A binder for this site on the ribonuclease P protein component of a Gammaproteobacteria bacterium faced a problem of mixed chemistry. Nonpolar side chains lay among acidic, basic and amide groups, and covering such a surface costs polar groups their water unless new partners are supplied. All structures and binding outcomes described here were computed, and none was measured.

Target sequence: MPLQEKFLIPSSQGFDPVYRKPDLRFNSGNFRILARQNEVDLPRLGVSIKKRDYKLAVERNRLKRRIKNSFRVNLNRLPGYDFVVMVNAGERLTNKNKLDALWEGCRKKIL

Starting minibinder, 89 residues: HSPEDEEAVKIARRKVRPARYLIRKHARSGDPKEVVELAKTLEKLLPKVGDYKEAKEARDELEALAGGNPEIRKILKKIQKVLDKIKAQ

Co-folded model of the target and the binder:
């Protein structure tokens, strides 16, 4: 089940507004999330995975897919913020609960 | 009207908006436990905001999904007391 496009930060907007003025920062393991309240009142996702940190496109696509799927199943618990997820080198995603914990951590900081 | 009081209001208001969003999102079929959590968040924050219009809007949104849930109804009564206090000022 793919994440619907309305729950993605539009490419026309980009991630710069979140980078410049985040309302929150959350770090856990190799994951870093910046988030900023938006005006459309929908949770929206951006994923930034550097080629420098993950040399193979298949690895980057796997991480993006896993993050998108985790975001999708947590949509009911996330408020209208733009969430940019960054992944430092070395992430294996061996535990699915790690991603769910990211969203809960963000939710607790927002609320 | 100290700068510290104004900052506290701003912080509270910024937390009320996402709580209200999640309440509106659950209006038809939300998890009752999550709705109670959101209602408790509103109960804590609305007195700090101290704005009648914002508190009434939040209360009305919460009531729309309360049904017969006694925990939510108890919190709605507490939020109504907040509204009454603000109105009396």
């Amino acid at each position: 089940m793919p994440l619907q496009e309305k729950f993605l930060i539009p490419s026309s907007q980009g991630f710069d507004p979140v980078y410049r003025k985040p309302d929150l920062r959350f770090n856990s393991g190799n994951f870093r999330i910046l988030a900023r309240q938006n005006e459309v009142d929908l949770p929206r996702l951006g994923v930034s995975i550097k080629k420098r940190d993950y040399k193979l496109a298949v690895e980057r696509n796997r991480l993006k897919r896993r993050i998108k799927n985790s975001f999708r199943v947590n949509l009911n618990r996330l408020p209208g913020y733009d969430f940019v997820v960054m992944v430092n080198a070395g992430e294996r995603l061996t535990n699915k609960n790690k991603l769910d914990a990211l969203w809960e951590g963000c939710r607790k900081k927002i609320l | 009207h100290s700068p510290e009081d104004e900052e506290a209001v701003k912080i509270a208001r910024r937390k009320v908006r996402p709580a209200r969003y999640l309440i509106r999102k659950h209006a038809r079929s939300g998890d009752p436990k999550e709705v109670v959590e959101l209602a408790k968040t509103l109960e804590k924050l609305l007195p700090k905001v101290g704005d009648y219009k914002e508190a009434k809007e939040a209360r009305d949104e919460l009531e729309a999904l309360a049904g017969g849930n006694p925990e939510i109804r108890k919190i709605l009564k507490k939020i109504q007391k907040v509204l009454d206090k603000i109105k009396a000022q």

The starting design could not be placed reliably on the target, so its residues had no assignable contacts. Each change was made to the binder and compared with the running best, initially this design.

Round 1 tested L22F, exchanging a leucine in helix 1 for a larger aromatic residue. The variant was predicted to bind more weakly. Its placement remained uncertain, leaving no contacts to explain the loss.

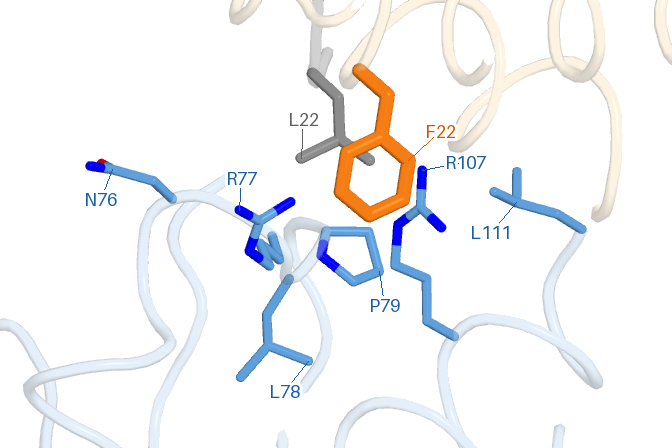
Binder change L22F is shown with the old side chain in gray, the new one in orange, and target N76, R77, L78, P79, R107 and L111 in blue. These views use one predicted model apiece and draw its polar contacts as dashes; only those that persist from model to model count as bonds in the text.

In round 2, E34F replaced an acidic side chain in helix 2 with a hydrophobic ring. Predicted binding was about the same, and the change was not kept. The added nonpolar surface produced no defined interface.

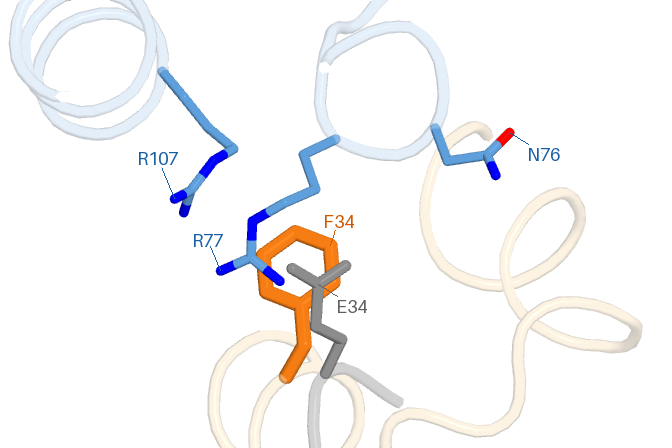
E34F is shown with target N76, R77 and R107.

Round 3 introduced P18E, putting a flexible, charged glutamate in place of a proline in helix 1. The calculation disfavored it, and no reliable complex emerged. Although proline often distorts helices, simply removing it was evidently insufficient.

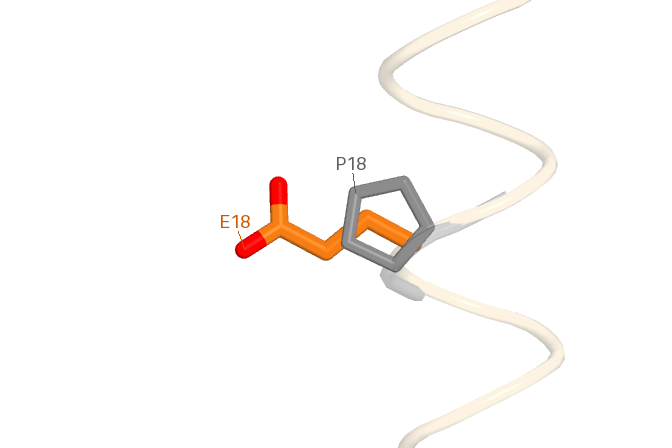
P18E is shown with the old binder overlaid on the new pose and no target residue near enough to draw.

Round 4 reversed a charge in helix 2 with E37R. This was predicted to weaken binding. Without a settled orientation, the loss could not be traced to any particular repulsion.

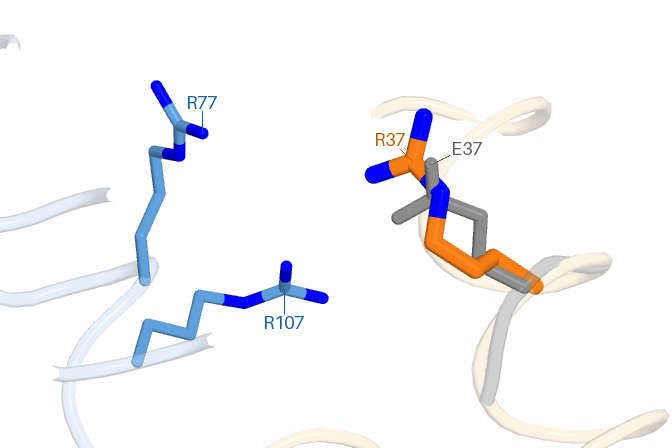
E37R is shown with target R77 and R107.

In round 5, L38I moved the branch point of a hydrophobic side chain in helix 2 nearer the backbone. The change was predicted to be tolerated, without benefit. The binding mode stayed unresolved, and leucine was retained.

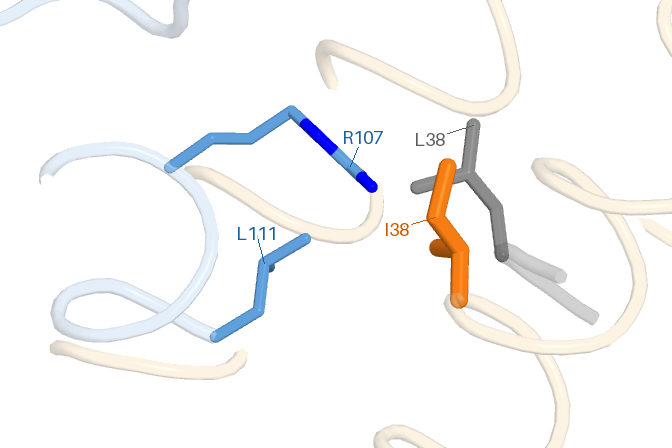
L38I is shown with target R107 and L111.

Round 6 shortened a side chain in helix 1 with L22V. By the model, this variant was less likely to bind, and it had no dependable placement. Together with L22F, it suggested a preference for leucine's shape or helix-forming tendency.

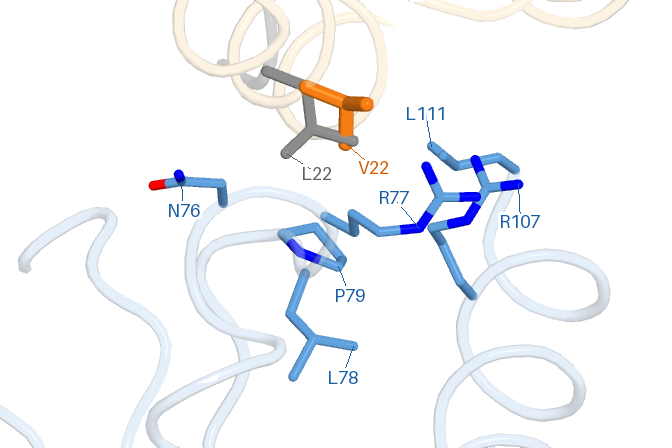
L22V is shown with target N76, R77, L78, P79, R107 and L111.

Round 7 tested R14S, trading a long, basic side chain in helix 1 for a small hydroxyl-bearing one. The calculation favored neither version, and arginine stayed. With neither reliably docked, the comparison said little about what arginine could contribute.

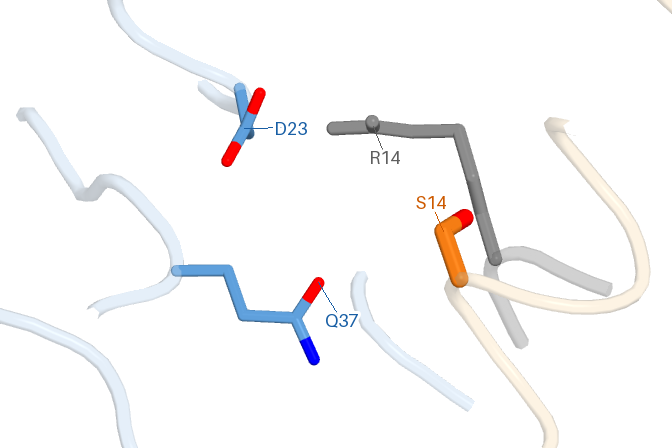
R14S is shown with target D23 and Q37.

In round 8, R17F replaced another helix 1 arginine with phenylalanine. Weaker binding was predicted. The loss of charge or hydrogen bond donors may have mattered, but there was no trustworthy interface against which to check.

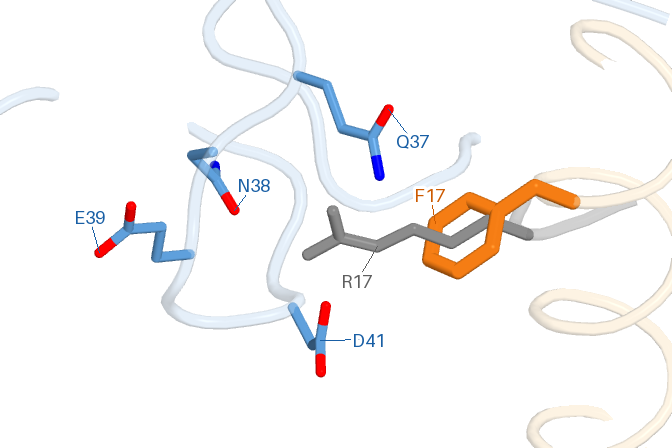
R17F is shown with target Q37, N38, E39 and D41.

Round 9, again made on the starting design, converted the helix 1 proline to alanine with P18A. The variant was predicted to bind far more tightly and became the running best. A defined complex now appeared, with binder A18 resting against target P79. Alanine probably regularized the helix while offering a small nonpolar surface, a combination that glutamate could not supply.

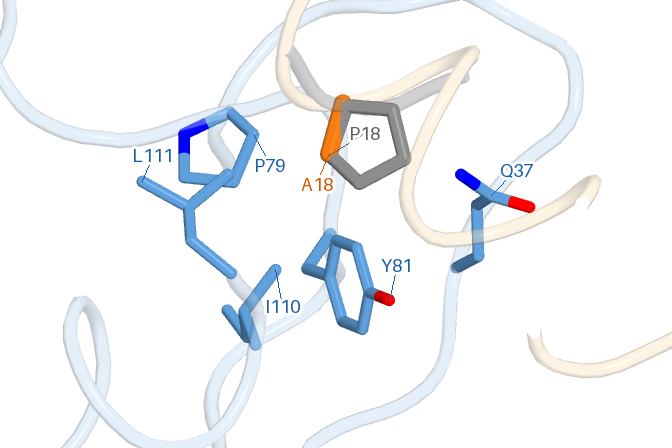
P18A is shown with target Q37, P79, Y81, I110 and L111.

Round 10 applied H26N to a helix 1 histidine that only grazed target N76. Predicted binding was essentially unchanged, and histidine was kept. The asparagine made similarly marginal contact, while binder E34 came to lie against target R107. Position 26 appeared too peripheral for this exchange to matter.

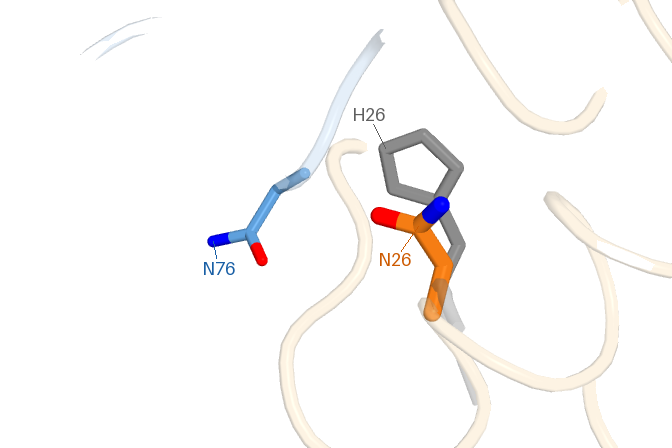
H26N is shown with target N76.

In round 11, A18S added a hydroxyl to the alanine that met target P79. The change was predicted to be damaging. Serine still touched P79, but a salt bridge between binder R24 and target D41 disappeared. A polar group probably suited the proline ring less well than a plain methyl, and serine also favors helices less than alanine does.

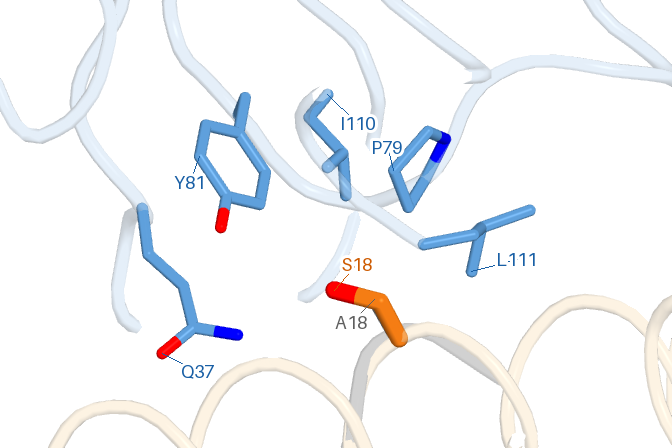
A18S is shown with target Q37, P79, Y81, I110 and L111.

Round 12 tested R14W. In the running best, this arginine lay against target D23, Q37 and Y81, forming a salt bridge with D23, a hydrogen bond to Y81 and another, through its own backbone, to Q37. The variant was predicted to bind far more weakly and could no longer be positioned with confidence. The bulky, uncharged indole could not replace the salt bridge and may also have crowded the site.

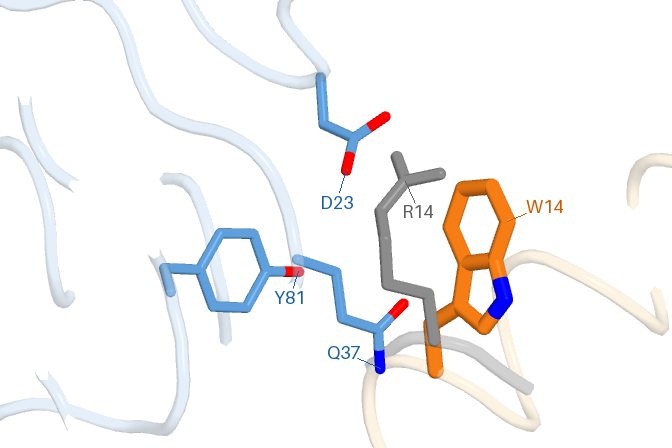
R14W is shown with target D23, Q37 and Y81.

In round 13, Y21Q replaced a helix 1 tyrosine that contacted target D41, P43 and P79. The change was predicted to strengthen binding and was carried forward with P18A. Glutamine sat against target D41 and hydrogen bonded to it and to the backbone of target G80. Binder K25 gained hydrogen bonds to the backbones of target L75 and L78, although binder R24 lost its salt bridge with D41. The slimmer amide seemed to let the helix engage the target's main chain, more than offsetting that loss.

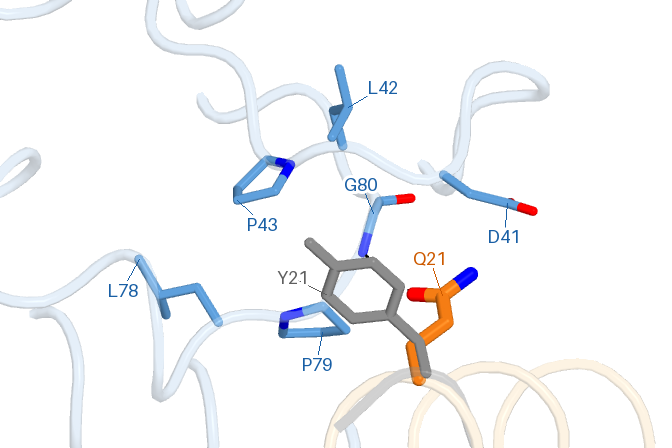
Y21Q is shown with target D41, L42, P43, L78, P79 and G80.

Round 14 introduced R14P at the arginine that still engaged target D23, Q37 and Y81. The calculation disfavored the change. Proline preserved only the hydrogen bond from its backbone to Q37. Binder K15 gained hydrogen bonds to the backbones of target K109 and I110 but stopped packing against I110, and binder L38 parted from target L111. Losing the arginine's side-chain contacts, perhaps along with distortion of the helix, was the likely cause.

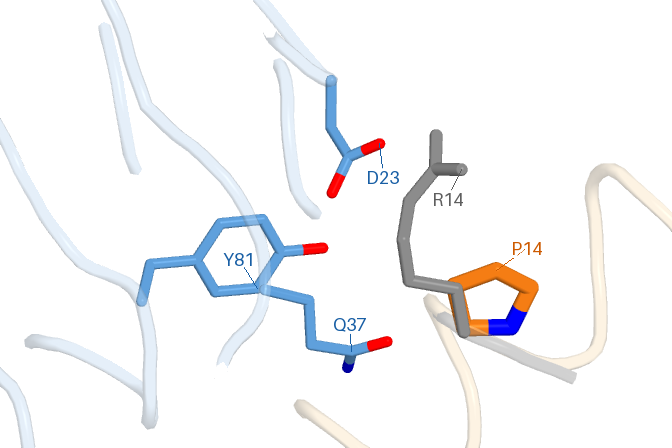
R14P is shown with target D23, Q37 and Y81.

In round 15, A66G removed the methyl group from a helix 3 alanine that had no persistent contact with the target. It was predicted to be advantageous and joined the running best. Glycine made no lasting contact either, so the interface did not explain the gain.

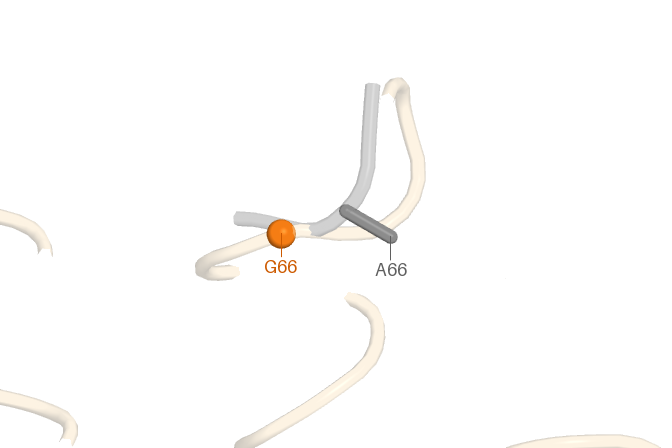
A66G is shown with the old binder overlaid on the new pose and no target residue near enough to draw.

Round 16 tested A18L, enlarging the nonpolar side chain that faced target P79. By the model, the variant was far less likely to bind, and it lost its defined placement. Leucine is both hydrophobic and well suited to helices, so excess size was the most plausible reason.

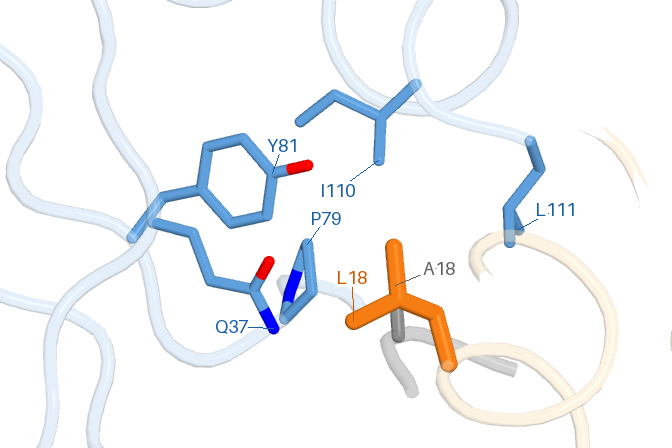
A18L is shown with target Q37, P79, Y81, I110 and L111.

The best design overall was P18A+Y21Q+A66G, which had a confidently modelled interface and was predicted to bind far more tightly than the start.

Final sequence: HSPEDEEAVKIARRKVRAARQLIRKHARSGDPKEVVELAKTLEKLLPKVGDYKEAKEARDELEALGGGNPEIRKILKKIQKVLDKIKAQ

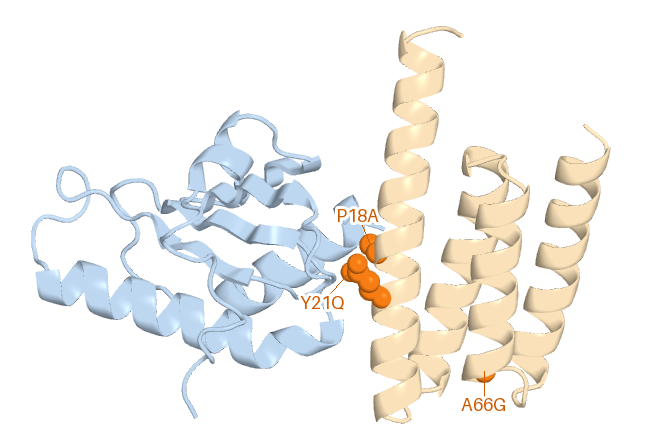
The final complex is shown with the target in pale blue, the binder in pale orange and the changes P18A+Y21Q+A66G as orange spheres.

Taken together, the predictions favored a binder that presented helix 1 to the target, with a small nonpolar residue at position 18 against target P79. Alanine there outperformed proline, glutamate, serine and leucine. Nearby, binder L22 covered target R77, L78, P79 and L111, binder K15 lay along target I110 and L111, and binder L38 reached L111 from helix 2.

Around these contacts, the calculation favored matched polar groups: arginine at binder position 14 for target D23 and Y81, and glutamine over tyrosine at position 21 for target D41 and the G80 backbone. In the final model, binder R17 formed salt bridges with target E39 and D41, binder E34 did so with target R77 and R107, and binder K25 hydrogen bonded to the target's main chain. Support for L22, R17, E34 and L38 was less direct, because they were varied only before a defined complex existed, and K15 and K25 were never varied. Glycine at position 66 was favored for no evident reason.

The predictions argued most strongly against leucine at binder position 18 and tryptophan at 14. They also disfavored polar residues at 18, proline at 14 or 18 and, on less certain structural grounds, phenylalanine at 17, phenylalanine or valine at 22, and arginine at 37.